The target is the DUF732 domain-containing protein from Geodermatophilus sabuli.

Target sequence, possibly a single domain: MPIPAPGQTEAEARDEAYLRILAQRPNLSTDATRLFDLADVTCRGFVTGGTGEDVAADLLDRGLSGADASFVAALATYAYCPLFFEDVVYL

Starting nanobody, numbered sequentially along the chain: QVQLQESGGGLVQAGGSLRLSCAASGSRLSIPAMGWYRQAPGKEREFVAGIDSDGSTIYADSVKGRFTISRDNDTVYLQMNSLKPEDTAVYYCAAGVILNYETGRGKRYWGQGTQVTVSS

Folding the sequences together gives this model.
Amino acid sequence: MPIPAPGQTEAEARDEAYLRILAQRPNLSTDATRLFDLADVTCRGFVTGGTGEDVAADLLDRGLSGADASFVAALATYAYCPLFFEDVVYL
Amino acid sequence: QVQLQESGGGLVQAGGSLRLSCAASGSRLSIPAMGWYRQAPGKEREFVAGIDSDGSTIYADSVKGRFTISRDNDTVYLQMNSLKPEDTAVYYCAAGVILNYETGRGKRYWGQGTQVTVSS
Repeated sequence: MPIPAPGQTEAEARDEAYLRILAQRPNLSTDATRLFDLADVTCRGFVTGGTGEDVAADLLDRGLSGADASFVAALATYAYCPLFFEDVVYL
Repeated sequence: QVQLQESGGGLVQAGGSLRLSCAASGSRLSIPAMGWYRQAPGKEREFVAGIDSDGSTIYADSVKGRFTISRDNDTVYLQMNSLKPEDTAVYYCAAGVILNYETGRGKRYWGQGTQVTVSS
């Protein structure tokens, strides 16, 4: 539950928290466009009927380690598609 | 503990419309995401539509352009137009509650389901 700063929207606070938390992982890209693309891949995977295993595999195919794939999937669902949070598998 | 109360299901002829409603109660915090799933006989439950607290929507490809999800606080609605026999299913309301971002605690709640039957 990121709380927006004065003048910040809820969406902006969510995006800032997503990037800030992922920046703590040394082997992930620091490019925001790439990191948001990973969230879109995760959420679109579930929306189209994919399993947690399908989403994990797609993130691995994009070059993430198993640990980073799990972390990104959990955070992305948490931030952007919470209906799917319980479908994430952990590698 | 979140409780979800669905209504609005029923029998309708193909091409017709129905509007589903789901009211959430028992949450001390506003619910970050609400949505609808459906399950046809002999099939797995599938995602239909979702809406977050800022009004952003997501739809399964099979319903885009025909279904519209909307939200008023912790009540979610699904307007279903141009209904087809393949839309026949039990429709379940769902709520995704985030308890703590820092510890990753969250939970998904389900309604009891409401039957939608689309006849030829």

All the structures and outcomes here come from computer predictions, and none has been measured in the lab.

## Design 1: G106A

Problem: G106, in the nanobody's CDR3 loop, only grazes the target's F85 and E86. Is binding predicted to be lost with G106A?

Solution: No, it improves. A106 packs against the target's F85, so the added methyl group probably supplies useful nonpolar contact. That seems to outweigh losses elsewhere: the nanobody's D61 drops its salt bridge to target R44, and its Y101 stops packing against target P2 and Y78. This design becomes the baseline.

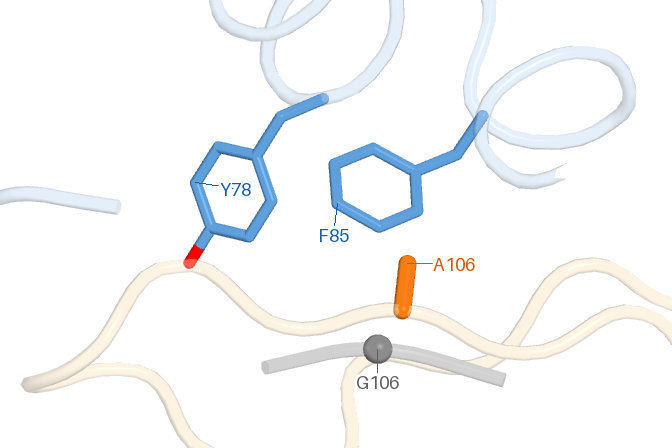
G106A beside Y78 and F85, with the old side chain in gray, the new one in orange and target residues in blue. Only one of the repeated predictions is pictured each time, with dashes for its possible hydrogen bonds; only those that persist from model to model count as bonds in the text.

## Design 2: G104P

Problem: G104, also in CDR3, brushes the target's Y78 and F85. Is G104P harmful or helpful?

Solution: Very harmful, according to the prediction, which finds no reliable bound arrangement. Glycine allows backbone angles that proline forbids, and the loop may need them here. The baseline stays.

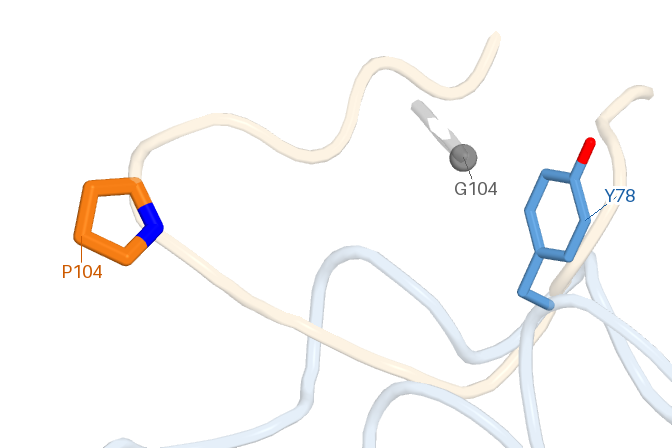
G104P laid onto the baseline's pose, with target Y78.

## Design 3: A95L

Problem: A95, near the base of CDR3, makes minimal contact with the target's L83. Tighter or looser binding after A95L?

Solution: Much looser, as modelled, so we drop it. With no convincing complex there are no contacts to explain why, though leucine's particular shape may fit the base of the loop poorly.

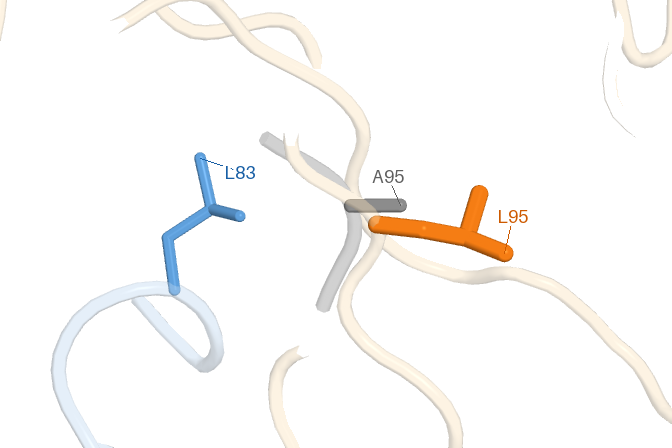
A95L near target L83.

## Design 4: G35M

Problem: G35, in CDR1, sits just within reach of the target's L83. Could you tell me whether G35M is likely to hurt the interaction?

Solution: Yes, it likely hurts a great deal, and the nanobody can't be placed with any certainty. A long methionine may take up space that the target's L83 needs. G35 stays.

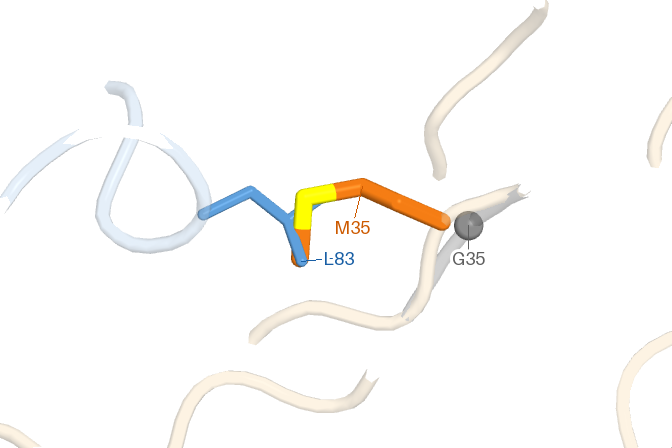
G35M overlaid on the baseline's pose, with target L83.

## Design 5: M34S+A95F+I98L

Problem: M34 in CDR1 and A95 in CDR3 skim the target's L83, while I98 in CDR3 rests against its Y78. Would M34S+A95F+I98L help or hurt?

Solution: Hurt, severely, in the prediction, and no dependable binding geometry emerges. Phenylalanine at 95 could repeat leucine's trouble, or serine could hollow out the nanobody's core, but we can't single out a cause. None is kept.

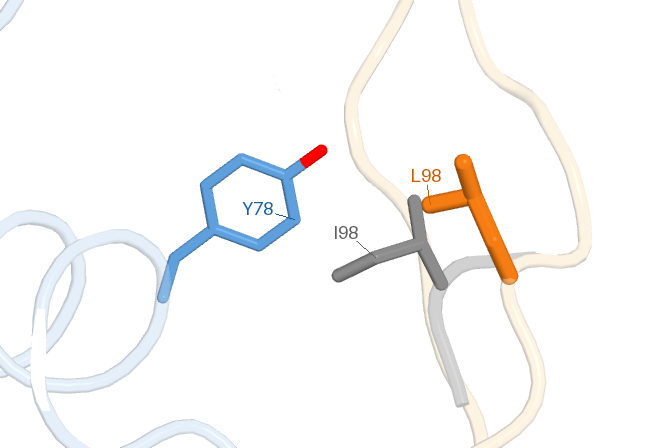
I98L beside target Y78.

## Design 6: G96A

Problem: G96, in CDR3, lightly touches the target's P82 and L83. Can I make G96A without worrying about losing binding?

Solution: Yes, predicted binding improves greatly. A96 packs against both target residues. Its methyl group probably fills a small hydrophobic gap, and alanine may also steady the loop. This is the new baseline.

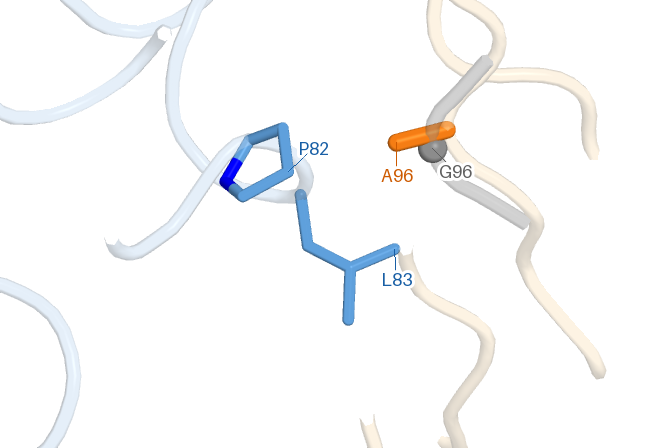
G96A with target P82 and L83.

## Design 7: A95I+I98W+Y101M

Problem: In CDR3, A95 grazes the target's L83, I98 lies against its Y78, and Y101 against its M1. Is binding lost with A95I+I98W+Y101M?

Solution: No, it's predicted to be preserved. W98 packs against target M1 and Y78 and hydrogen bonds to the Y78 backbone, while I95 and M101 keep their predecessors' contacts. The extra interactions bring no net gain, so the baseline stands.

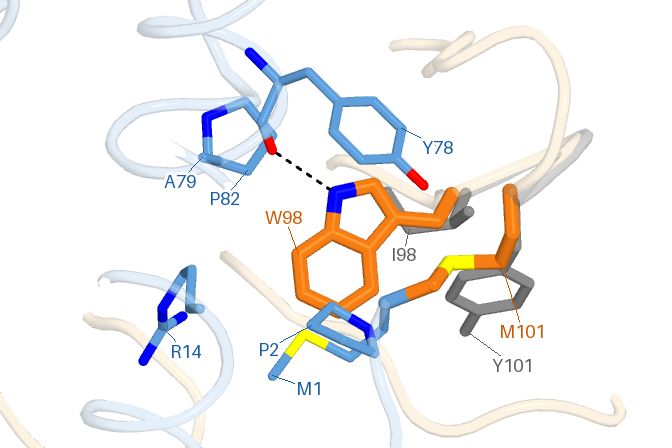
I98W and Y101M among target residues including M1, Y78 and P82.

## Design 8: A96N

Problem: The nanobody's A96 nestles against the target's P82 and L83. Is A96N harmful or helpful?

Solution: Harmful, the prediction suggests. N96 keeps that packing and hydrogen bonds to the target's P82 backbone, and the nanobody's G104 gains a backbone hydrogen bond to target Y78. However, its Y101 and A106 stop packing against target M1 and F85, respectively. The larger, polar side chain may shift the loop, so A96 stays.

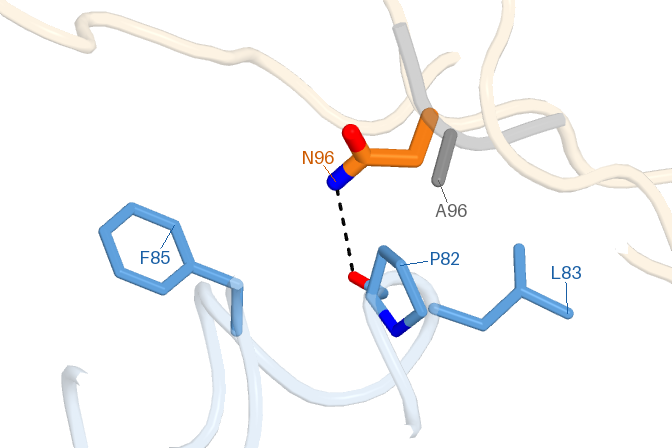
A96N with target P82, L83 and F85.

## Design 9: A95V

Problem: The nanobody's A95 has only glancing contact with the target's L83. Tighter or looser after A95V?

Solution: Neither, really, as computed. V95 hardly reaches L83 either, and a new salt bridge from the nanobody's K107 to target E86 brings no evident benefit. Valine and isoleucine both branch next to the backbone, a shape that may fit better than leucine's, although leucine was tried before G96A. We keep A95.

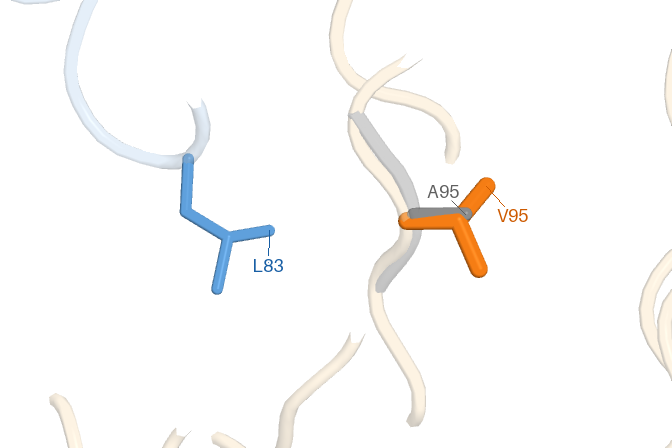
A95V near target L83.

## Design 10: D52N+I98V+L99I

Problem: In the baseline, D52 in CDR2 and L99 in CDR3 have no stable target contact, and I98 leans on the target's Y78. Is D52N+I98V+L99I likely to hurt the interaction?

Solution: No, it's predicted to help. N52 hydrogen bonds to the target's Y80 backbone, V98 still packs against Y78, and I99 stays out of contact. The nanobody's P32 and S53 gain contacts with target M1 and E10, respectively, while its A33 and Y37 lose theirs with L83.

Unlike aspartate, asparagine's side chain can donate a hydrogen bond, which is a plausible but unisolated explanation. All three mutations join the baseline.

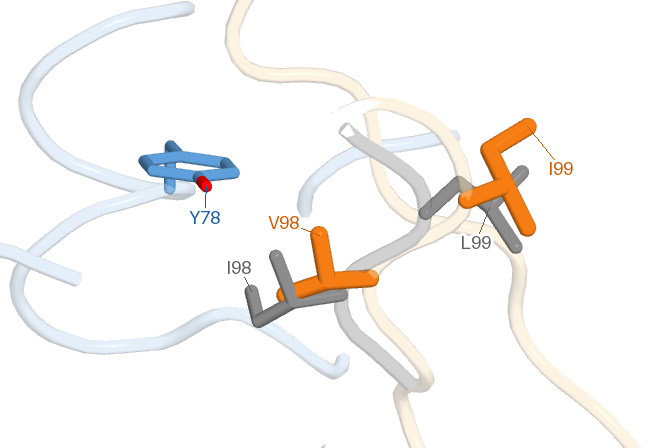
I98V and L99I near target Y78.

## Design 11: A33I+G50M+R105M

Problem: A33 in CDR1 packs against the target's P82, G50 in CDR2 brushes its L83, and R105 in CDR3 skims its Y78 and F85. Would A33I+G50M+R105M help or hurt?

Solution: Hurt, and predicted binding falls a long way. M50 packs against target C81 and L83, while I33 and M105 keep the old contacts. The nanobody's Y37 and R108 add contacts with L83, but its N52 hydrogen bond and P32 packing disappear. The combined bulk may reseat the target unfavorably, so the set is dropped.

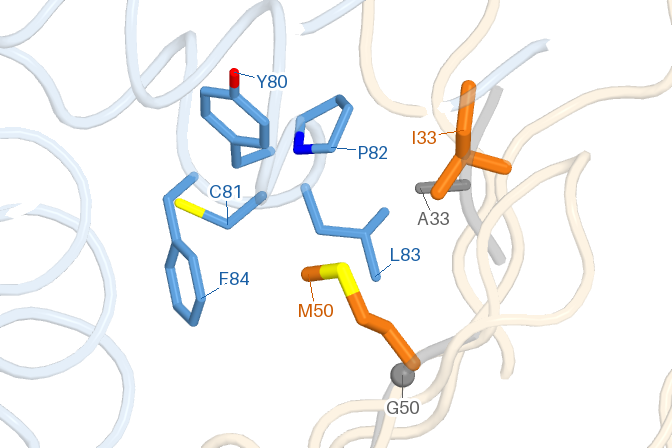
G50M and A33I beside target Y80 through F84.

## Design 12: A94L

Problem: A94, at the start of CDR3, scarcely reaches the target's L83. Can I make A94L without losing binding?

Solution: No, binding likely drops. L94 packs against L83, as does the nanobody's A33, but its P32, V98 and A106 lose their packing against target M1, Y78 and F85, respectively. Leucine may prop the surfaces apart. A94 stays.

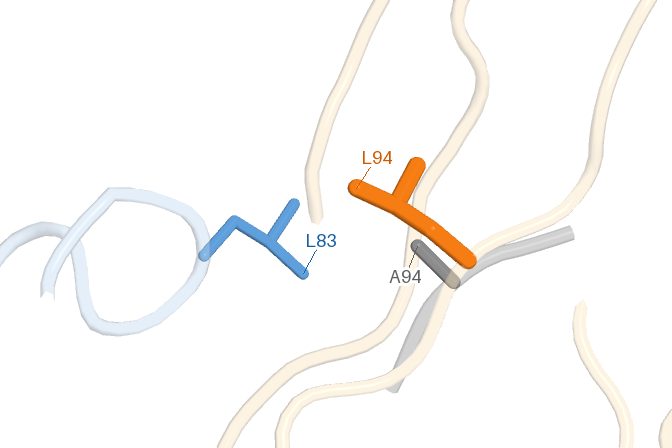
A94L with target L83.

## Design 13: V98I

Problem: The nanobody's V98 sits against the target's Y78. Is binding lost with V98I?

Solution: No, it holds in the prediction. I98 packs against Y78 too, though the nanobody's P32 slips off target M1. Since this reverses I98V, the gain in design 10 probably owes more to D52N, L99I or both. The baseline keeps V98.

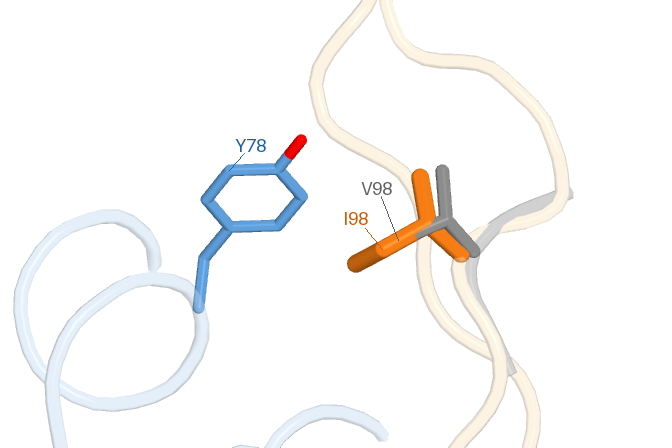
V98I beside target Y78.

## Design 14: A33P

Problem: The nanobody's A33 rests on the target's P82. Is A33P harmful or helpful?

Solution: Harmful, going by the prediction. P33 keeps that contact, but the nanobody's P32 leaves target M1 and its S53 loses the hydrogen bond to target E10. Consecutive prolines may force CDR1 into a less suitable shape, so we retain alanine.

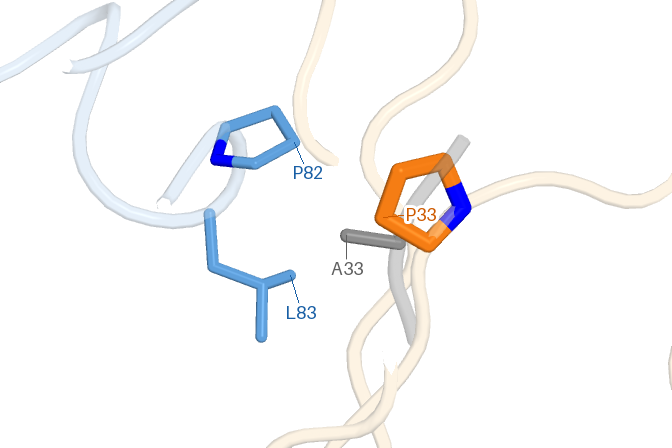
A33P with target P82 and L83.

## Design 15: A33N+G50D+Y101R

Problem: The nanobody's A33 packs against target P82, its G50 grazes L83, and its Y101 lies against M1. Tighter or looser after A33N+G50D+Y101R?

Solution: Far looser, as predicted, with no trustworthy bound structure. Burying aspartate's charge beside the target's L83 could be costly, but any of these mutations might contribute. The baseline is unchanged.

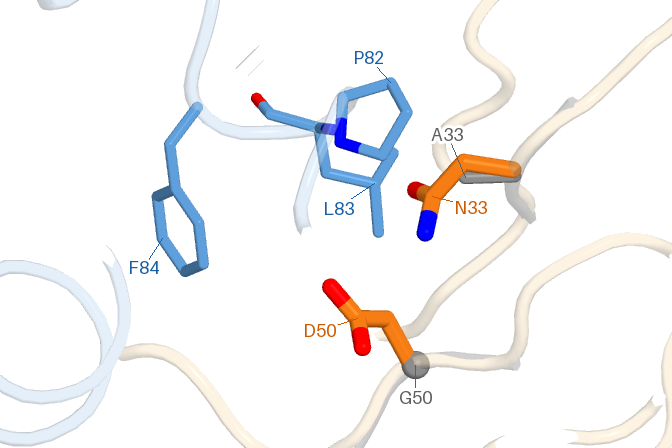
A33N and G50D placed on the baseline's pose, with target P82, L83 and F84.

## Design 16: I58T+A96T+V98P

Problem: I58 in CDR2 packs against the target's V47, A96 against its P82 and L83, and V98 against its Y78. Could you tell me whether I58T+A96T+V98P is likely to hurt?

Solution: Yes, it likely does. T58 still meets V47, but P98 has no lasting target contact. T96 keeps P82 and hydrogen bonds to its backbone, yet gives up L83, which the nanobody's A33 picks up. Lost hydrophobic packing is a reasonable guess, with no single mutation to blame. We discard the set.

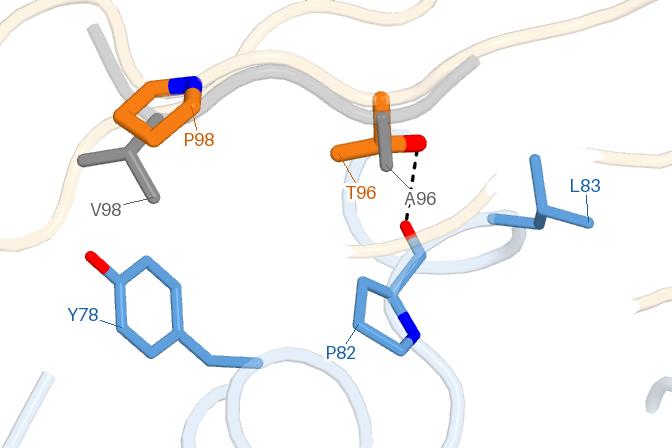
A96T and V98P with target Y78, P82 and L83.

## Design 17: A33Q

Problem: The nanobody's A33 packs against the target's P82. Would A33Q help or hurt?

Solution: Neither, really, in the prediction. Q33 spreads over target C81, P82 and L83 and hydrogen bonds to the L83 backbone, and the nanobody's R108 also packs against L83. Its N52 loses the bond to target Y80, so gains and losses may cancel. A33 stays.

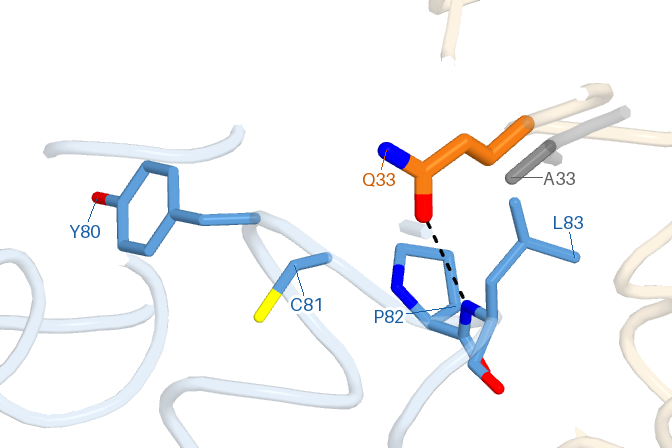
A33Q beside target Y80 through L83.

## Design 18: N52Y

Problem: The nanobody's N52 hydrogen bonds to the backbone of the target's Y80. Can I make N52Y without worrying about binding?

Solution: No, binding is expected to drop. Y52 trades that bond for packing against target C81 and P82. The nanobody's A33 and Y37 regain contacts with target L83, and its R105 packs against F85, yet these don't seem to compensate. The spot appears to suit a compact hydrogen bond donor, so N52 stays.

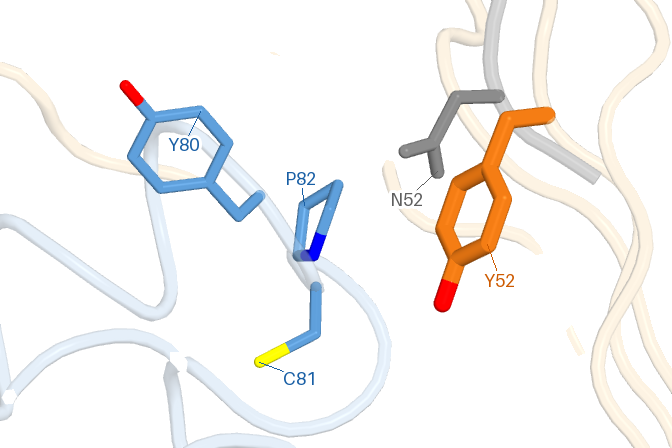
N52Y with target Y80, C81 and P82.

## What this target wants

The best design overall is design 10, which carries D52N+G96A+I98V+L99I+G106A. Its predicted binding is far better than the starting nanobody's, and its interface is modelled with confidence.

Final sequence: QVQLQESGGGLVQAGGSLRLSCAASGSRLSIPAMGWYRQAPGKEREFVAGINSDGSTIYADSVKGRFTISRDNDTVYLQMNSLKPEDTAVYYCAAAVVINYETGRAKRYWGQGTQVTVSS

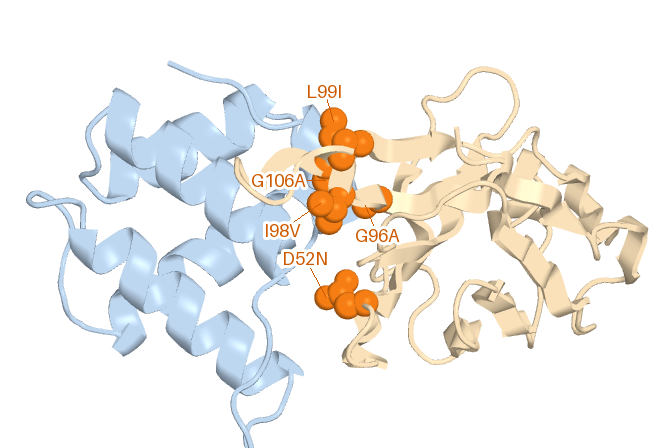
The final complex, with the target in pale blue, the nanobody in pale orange and the side chains that differ from the start as orange spheres.

The predictions favor close, modest packing along the target's helical surface from Y78 to F85. The clearest gains come from alanine at nanobody position 96, against target P82 and L83, and at 106, against F85. Position 98 does equally well with valine or isoleucine against target Y78, and 52 appears to suit asparagine, which reaches the Y80 backbone.

Around this center, the modelled interface uses nonpolar contacts from the nanobody's F47 and I58 to target V47, F47 to F84, A33 to P82, and P32 and Y101 to M1. Polar links join nanobody S53 to target E10, D54 to R14, D61 to R44, and R108 to L83, E86 and D87. Most of these were never varied alone, so their individual worth is uncertain.

The predictions disfavor methionine at nanobody position 35, leucine at 94 or 95, proline at 33 or 104, tyrosine at 52 and asparagine at 96. Glycine is the safer choice at 50, where both replacements come in combinations that fare badly. Extra contacts often come at the expense of existing ones, and the predictions most clearly reward small additions that fill a gap.